Antibody Fv design against a Parcubacteria GIY-YIG domain-containing protein

The target was a GIY-YIG domain-containing protein from the Parcubacteria group.

Target sequence: MIYYVYVLKSERDGKRYIGITKNVNVRLKDHNRGKVRSTYKRQPLKLLYQEEYATTGEAKNRERYLKSGAGREWLDRRSIK

Starting Fv, numbered sequentially along each chain: VH: QVQLVQSGAEVKKPGSSVKVSCKASGGTFNYFYFSWVRQAPGQGLEWMGWIGPADGDTNYAQKFQGRVIITADESSNTAYMELNSLKSEDTAVYYCAKEDDGTIPDDPDDPGLAFDIWGQGTMVTVSS VL: DIVLTQTPLSLPVSLGDQASISCRSSQSLVDSDGKYGFHWYLQKPGQSPKLLIYKVSNRASGVPDRFSGSGSGTDFTLKISRVEAEDLGVYFCSQIGDGFTVTFGAGTKLELK

This is the structural model for those sequences.
């Protein structure tokens, strides 16, 4: 089973969103249809970046890192913004 | 293993206000949504509203719009519900409950928008 | 607003019986992939409610397989294949729809005859 950690950009507020899914294309459509509570006021959203992991544990660890201050800097240095 | 611990029982007079706290331990506070649900004696469950602590976004049931204020304090990992202009029909047990935003929507082990952890409840009695 | 109507409101049983609880929605809860949730909660006497079944048919952690949920559209059912004493209490259905608002059914009290 493959899990994706993905990074979106809100075109409304210019800020990132970080999440986990098994299907990035379907999940991006969910975001842009207002079906995701944390982003329904932030549409439209664009995909910036994704990584794949074999387990939910690995994906959750990476999501936590990317949501941290160090993770924000990591994304900024790589121009994922 | 997330736990929600609520403040103690309260006795209030009509026209006053009450503020109930819900302290979360375990997990990451800003990843949760918190709902408040009340239950009058011998009655069913009534949803009052939710808060997303990361951005402070709230949504209130229409019945409580204008009387309820739901807030959160990340520094103390605590959500609050304040109910104003109390009436005798506001006598109830008030629960906080947490839900995840369904971060892995295709995972059958992800409960989505369900209330998976509940506080112990806070009895609020409004009497004259 | 969506109204959830539970039947029966009281369900007297003997231990070992099958039990079936119905929840009917005033509007279709069509959900092609489970994005709008329909859930069941059990509130045992003197306790907080606990999640029992989420997304129509998925058992919450620690819930025995004698509990099953089913349904679609407007009609949803919770079944208990063999009632045990620990199953007694009040069962609530719930839904989360557009705007992320929540409603509950009135509850079904499962009690001994």
């Amino acid at each position: 089973m493959i899990y994706y950690v993905y990074v979106l950009k809100s075109e409304r507020d210019g800020k990132r969103y970080i999440g986990i899914t098994k299907n990035v294309n379907v999940r991006l459509k969910d975001h842009n249809r207002g079906k995701v509570r944390s982003t329904y006021k932030r549409q439209p959203l664009k995909l910036l970046y994704q990584e794949e992991y074999a387990t939910t544990g690995e994906a959750k660890n990476r999501e936590r890192y990317l949501k941290s201050g160090a993770g924000r800097e990591w994304l900024d240095r790589r121009s994922i913004k | 293993q997330v736990q929600l611990v609520q403040s103690g029982a309260e006795v209030k007079k009509p026209g006053s206000s009450v503020k109930v706290s819900c302290k979360a331990s375990g997990g990451t506070f800003n990843y949760f949504y918190f709902s408040w649900v009340r239950q009058a004696p011998g009655q069913g469950l009534e949803w009052m509203g939710w808060i997303g602590p990361a951005d402070g976004d709230t949504n209130y049931a229409q019945k409580f719009q204008g009387r309820v204020i739901i807030t959160a304090d990340e520094s103390s990992n605590t959500a609050y519900m304040e109910l104003n202009s109390l009436k005798s029909e506001d006598t109830a047990v008030y629960y906080c409950a947490k839900e995840d935003d369904g971060t892995i929507p295709d995972d059958p082990d992800d409960p989505g928008l369900a209330f998976d952890i509940w506080g112990q409840g806070t009895m609020v009695t409004v009497s004259s | 607003d969506i109204v959830l109507t539970q039947t029966p409101l009281s369900l007297p049983v003997s231990l070992g019986d099958q039990a079936s609880i119905s929840c009917r929605s005033s509007q279709s809860l069509v959900d092609s992939d489970g994005k709008y949730g329909f859930h069941w909660y059990l509130q045992k006497p003197g306790q907080s409610p606990k999640l029992l079944i989420y997304k129509v048919s998925n058992r919450a952690s620690g819930v025995p397989d004698r509990f099953s949920g089913s349904g679609s559209g407007t009609d949803f059912t919770l079944k208990i294949s063999r009632v045990e004493a620990e199953d007694l209490g009040v069962y609530f259905c719930s839904q989360i729809g557009d705007g992320f608002t929540v409603t509950f059914g009135a509850g079904t009290k499962l009690e001994l005859k």

All structures and binding effects here are model predictions, and experiments might show something different.

The first variant made two edits in VH CDR-H3: T103D, where threonine grazed target Ile20, Arg27 and Glu63, and P105I, where proline lay against Arg27. Predicted binding was about the same, and the parent sequence stayed. VH Asp103 formed a salt bridge with target Arg27 and a hydrogen bond to Tyr17, while VH Ile105 kept the Arg27 contact. VH Asp101 lost its hydrogen bond to target Ser38, so gains and losses may have cancelled.

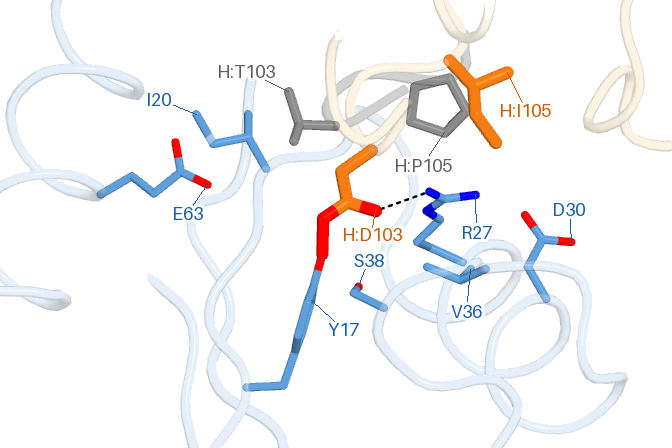
VH T103D and P105I near target Tyr17, Ile20 and Arg27, with old side chains gray, new ones orange and target residues blue. In every panel, a dashed line is a polar contact in that particular model; the discussion ignores those that don't recur across predictions.

The next variant paired VH T103D with P105D and E99S, the latter replacing a CDR-H3 glutamate that formed a salt bridge with target Arg37. Expected affinity hardly moved, and the edits were dropped. VH Ser99 hydrogen-bonded to target Arg37. VH Asp105 paired with target Arg27 but also sat near Asp30, where repulsion may have offset the attraction.

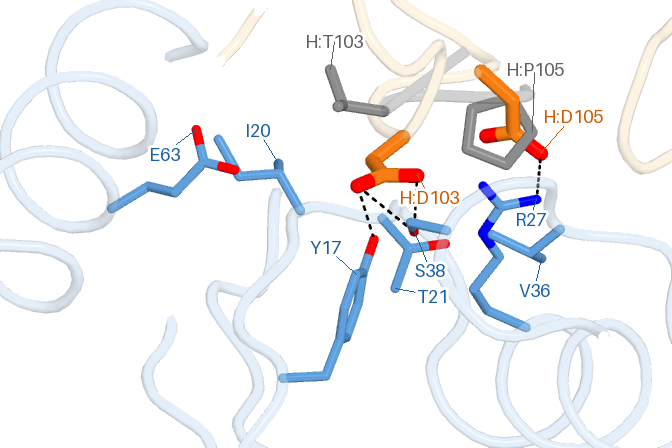
VH T103D and P105D with target Tyr17, Ile20 and Arg27.

VH Y31H, E99G and L113Y followed. Tyr31 in CDR-H1 had rested on target Lys67, while VH Glu99 paired with target Arg37 and VH Leu113, also in CDR-H3, brushed it. The predicted effect was neutral, leaving the parent sequence unchanged. The Lys67 contact and the salt bridge went, but VH Tyr113 hydrogen-bonded to the backbone of target Lys35, perhaps compensating.

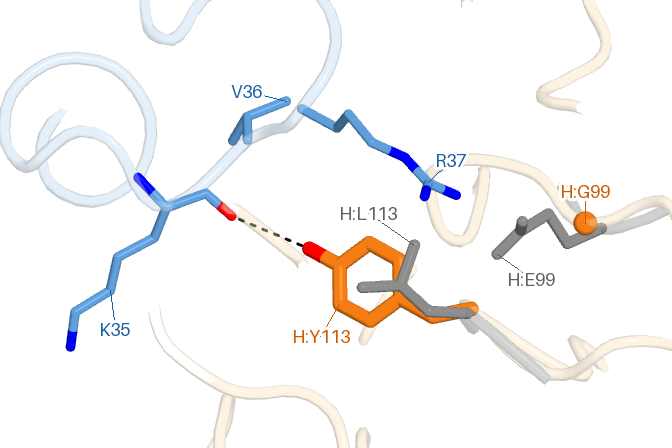
VH L113Y and E99G beside target Lys35, Val36 and Arg37.

Another variant combined VH Y31D, I104V and P105W, changing the residues that met target Lys67, the Tyr3/Ile20/Thr56 patch and Arg27, respectively. It was predicted to bind about equally well and was not kept. VH Asp31 made no lasting contact, the shorter Val104 no longer reached target Thr56, and VH Trp105 only skimmed target Arg27 and Asp30. The lost contacts apparently mattered little, or were balanced by VH Trp50 settling against target Tyr40.

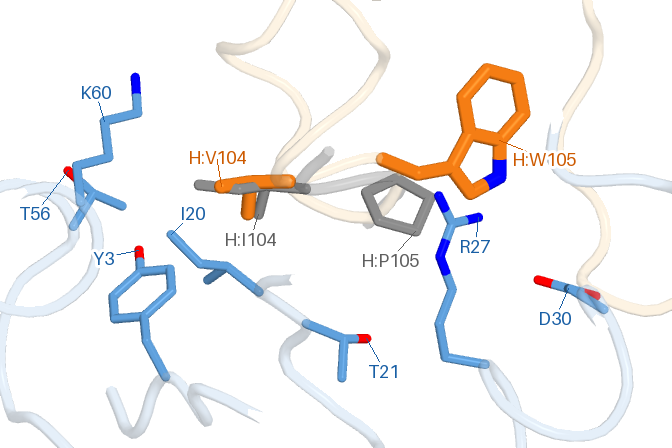
VH I104V and P105W with target Tyr3, Ile20, Arg27 and Thr56.

VH Y33H replaced a CDR-H1 ring lying on target Arg37, and VH D57E lengthened a CDR-H2 acid paired with target Lys41. No change in affinity was predicted, so the parent sequence stood. Both interactions survived, probably because the edits preserved a ring and a negative charge.

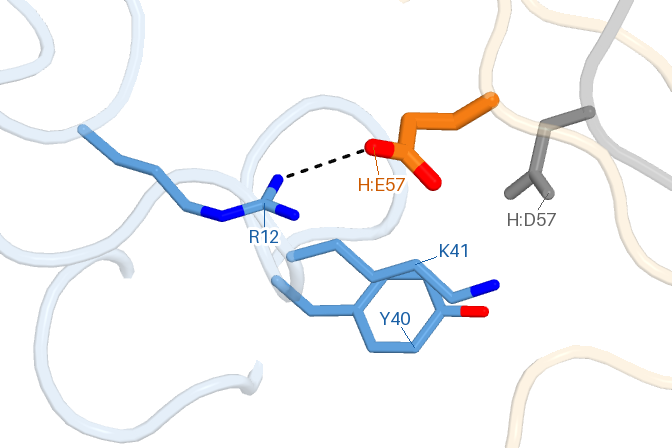
VH D57E near target Tyr40 and Lys41.

Next came VH D101E and T103D with VL Y36T. VH Asp101 in CDR-H3 had hydrogen-bonded to target Ser38, VH Thr103 had only light contacts, and VL Tyr36 in CDR-L1 grazed target Lys35. Predicted binding again stayed level, and nothing was retained. VH Glu101 kept the Ser38 bond and VL Thr36 lost touch with the target. This time VH Asp103 sat near target Glu63, a potentially repulsive placement.

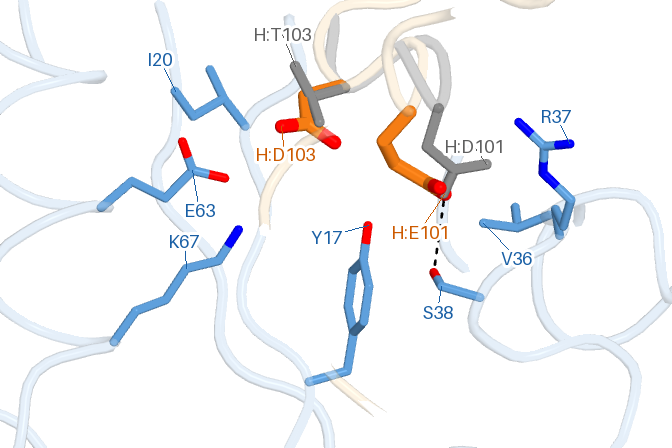
VH T103D and D101E with target Ser38, Glu63 and Lys67.

VH D101E was then combined with VH L113N, altering the partner of target Ser38 and the leucine at the edge of target Arg37. This variant was a better predicted binder and became the parent sequence. VH Glu101 now formed a salt bridge with target Lys67, while VH Asn113 still only brushed Arg37. The longer acid's reach may have helped, but D101E had brought no gain in the previous combination, so the credit belongs to the pair.

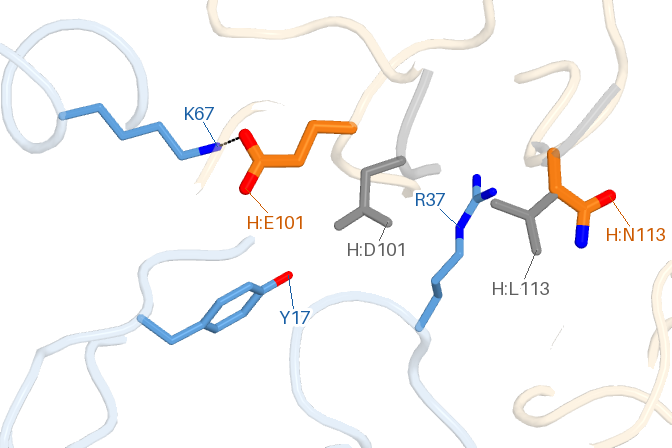
VH D101E and L113N with target Arg37 and Lys67, the old binder laid onto the new pose.

VH D57Q and P105D were tested with VL S32Y. The old residues had, in turn, paired with target Lys41, lain on Arg27 and, from CDR-L1, grazed Asp30. The predicted effect was strongly negative, and the edits were discarded. No reliable binding arrangement emerged, so contacts could not explain the drop. P105D had been tolerated earlier, which cast some suspicion on the lost charge or the bulky tyrosine.

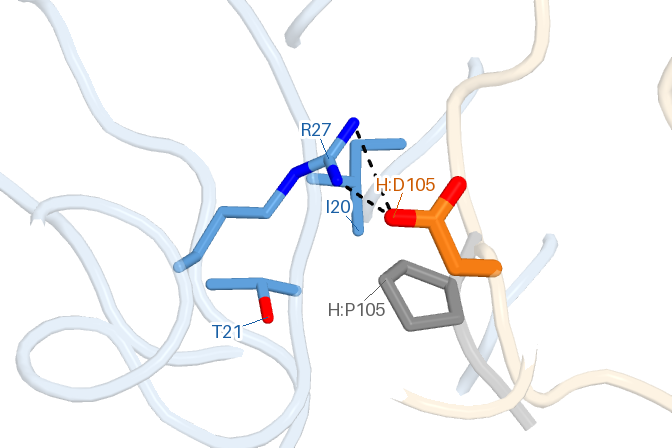
VH P105D near target Ile20, Thr21 and Arg27.

The following variant carried VH Y31W, VH N113D and VL F100Q. The VH residues had touched target Lys67 and Arg37, while VL Phe100 in CDR-L3 lay across target Lys35, Val36, Arg37 and Tyr40. It was a far poorer predicted binder and was set aside. The complex could not be modelled with confidence. Exchanging a broadly packed aromatic ring for a polar amide was a plausible cause, though it was never tested alone.

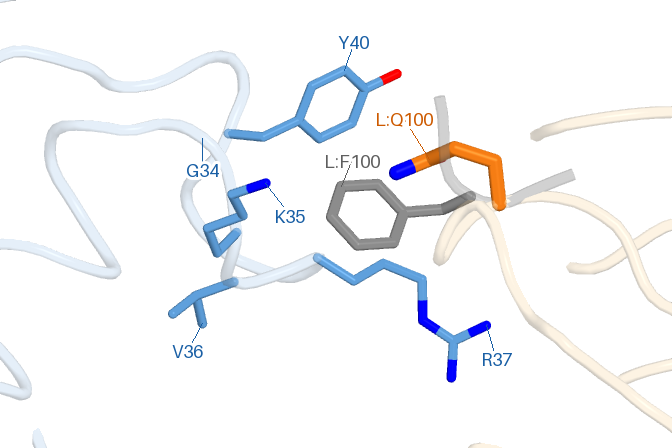
VL F100Q with target Lys35, Val36, Arg37 and Tyr40.

VH E99S and N113I changed the salt-bridge partner of target Arg37 and its loose neighbour, while VL S32D changed the serine skimming target Asp30. Together they were expected to reduce affinity and were not adopted. VH Ser99 hydrogen-bonded to target Arg37, VH Ile113 packed against it, and VL Asp32 made no stable contact. An acid so near target Asp30 may have been pushed away.

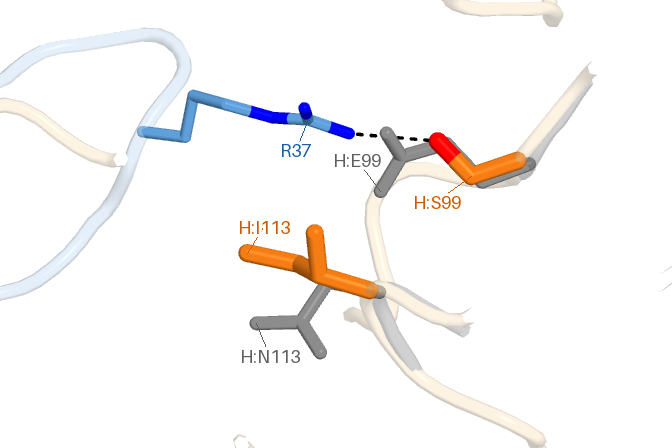
VH E99S and N113I around target Arg37.

VL S32D appeared again with VH D57S and P105I, at the positions facing target Asp30, Lys41 and Arg27, respectively. The variant was predicted to bind worse, so the parent sequence held. The binder shifted, VH Ile105 stayed on target Arg27, and neither VH Ser57 nor VL Asp32 held a contact. The lost salt bridge and the added acid could both have contributed.

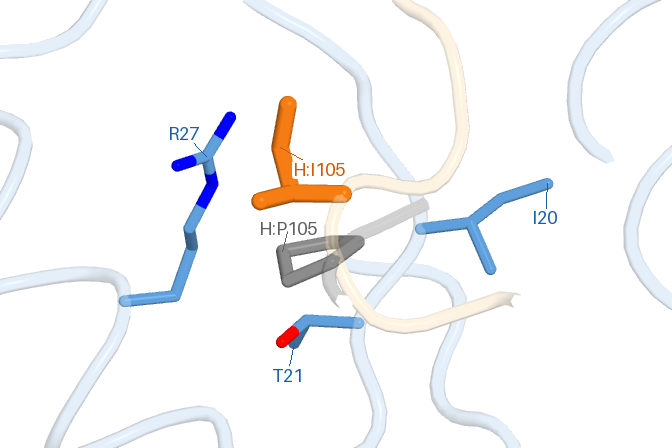
VH P105I beside target Ile20, Thr21 and Arg27.

VH Y33G removed the ring on target Arg37, and VH D106E extended a CDR-H3 residue with a backbone hydrogen bond to target Lys22. The predicted effect was negative, and neither edit was kept. VH Glu106 gained contacts with target Thr21 and Lys22, but VH Gly33 touched nothing, the binder moved, and VH Asp57 lost its salt bridge. Arg37 likely benefited from a flat ring against its guanidinium group, which histidine could supply and glycine could not.

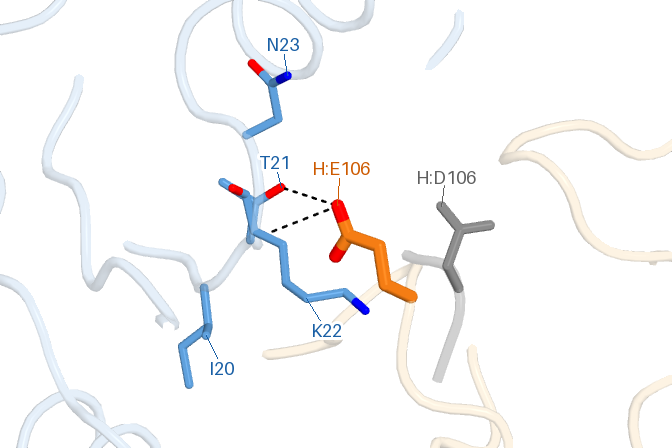
VH D106E with target Thr21 and Lys22.

VH D55K in CDR-H2 was tried with VL L29Q and D33F in CDR-L1. The first two positions had no consistent target contact, and VL Asp33 lay loosely by target Arg27 and Asp30. The combination was expected to enhance affinity and became the parent sequence. In a shifted pose, VL Phe33 packed against target Asn23, Val26 and Arg27, and VL Gln29 hydrogen-bonded to target Lys35. VL Val30 and Ser32 made backbone hydrogen bonds with target Arg33 and Asp30, respectively. Trading an acid near Asp30 for a hydrophobic ring may have let CDR-L1 settle onto this helix. The predicted gain came despite lost salt bridges to target Lys41 and Lys67, and despite like charges meeting: VH Lys55 near target Arg42 and VL Asp31 near target Asp30.

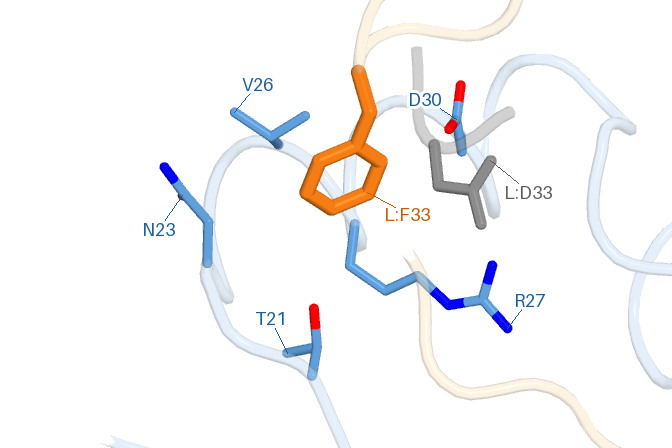
VL D33F with target Asn23, Val26, Arg27 and Asp30, the old binder laid onto the new pose.

VH T103I, VH D106R and VL D31Y then replaced residues that brushed target Ile20, bonded to Lys22 and sat near Asp30, respectively. This variant was predicted to bind far worse and was dropped. VL Tyr31 reached target Lys35, but the binder moved, both edited VH residues lost contact, and CDR-L1 gave up its hydrogen bonds to target Arg33. Placing arginine beside target Lys22 or adding bulk to CDR-L1 may have unseated the loops.

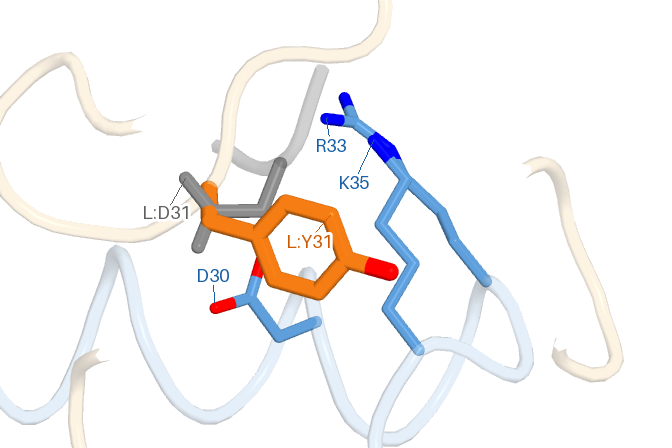
VL D31Y near target Asp30, Arg33 and Lys35.

VH E99S and I104L were combined with VL G37Q. VH Glu99 had paired with target Arg37, VH Ile104 packed against target Ile20, and VL Gly37 in CDR-L1 had no regular contact. The predicted effect was positive, and all three were carried forward. VH Ser99 hydrogen-bonded to target Arg37, VH Leu104 covered target Ile20 and Thr21, and VL Gln37 stayed off the target. VH Glu101 gained hydrogen bonds to target Ser38, and VH Thr103 closed onto Ile20. CDR-H3 seemed to fit more snugly, although E99S had also appeared in a neutral and a poorer predicted binder and could not be credited alone.

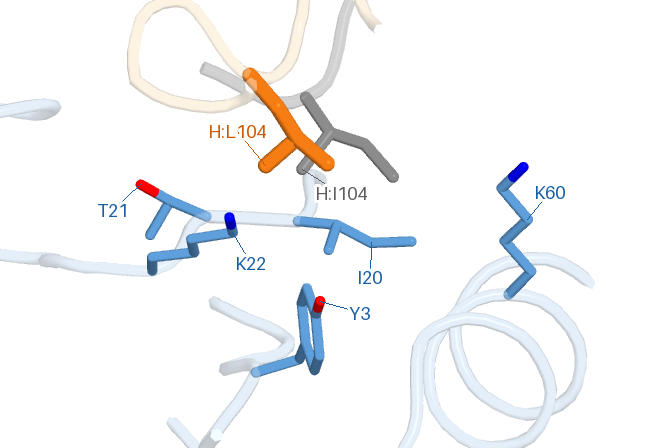
VH I104L with target Ile20, Thr21 and Lys22.

That variant was the best overall, a far better predicted binder than the start, with a confidently modelled interface. It carried VH D55K, E99S, D101E, I104L and L113N, and VL L29Q, D33F and G37Q.

Final sequence: VH: QVQLVQSGAEVKKPGSSVKVSCKASGGTFNYFYFSWVRQAPGQGLEWMGWIGPAKGDTNYAQKFQGRVIITADESSNTAYMELNSLKSEDTAVYYCAKSDEGTLPDDPDDPGNAFDIWGQGTMVTVSS VL: DIVLTQTPLSLPVSLGDQASISCRSSQSQVDSFGKYQFHWYLQKPGQSPKLLIYKVSNRASGVPDRFSGSGSGTDFTLKISRVEAEDLGVYFCSQIGDGFTVTFGAGTKLELK

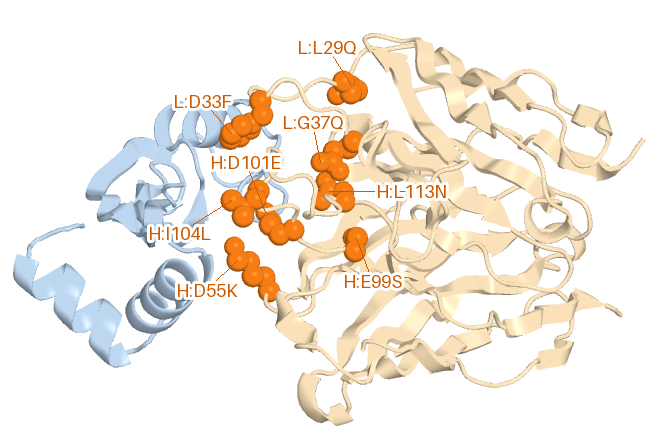
The whole final complex, with the target pale blue, the binder pale orange and side chains that differ from the start as orange spheres.

The predictions favored surrounding the target's Lys35–Tyr40 loop with rings at VH Tyr33, VH Trp50 and VL Phe100, plus hydrogen-bonding side chains at VH Ser99, VH Glu101 and VL Gln29. Target Arg37 was central but did not require a salt bridge. The Ile20–Thr21 strand suited an aliphatic residue such as VH Leu104, with VH Asp106 beside target Lys22. The Val26–Arg33 helix suited a hydrophobic ring at VL 33 and a small hydrogen-bonding serine at VL 32. With the caution that edits always came in groups, the predictions argued against removing the rings at VH 33 or VL 100, putting an acid at VL 32, adding bulk at VL 31 or 32, or placing a positive charge at VH 106.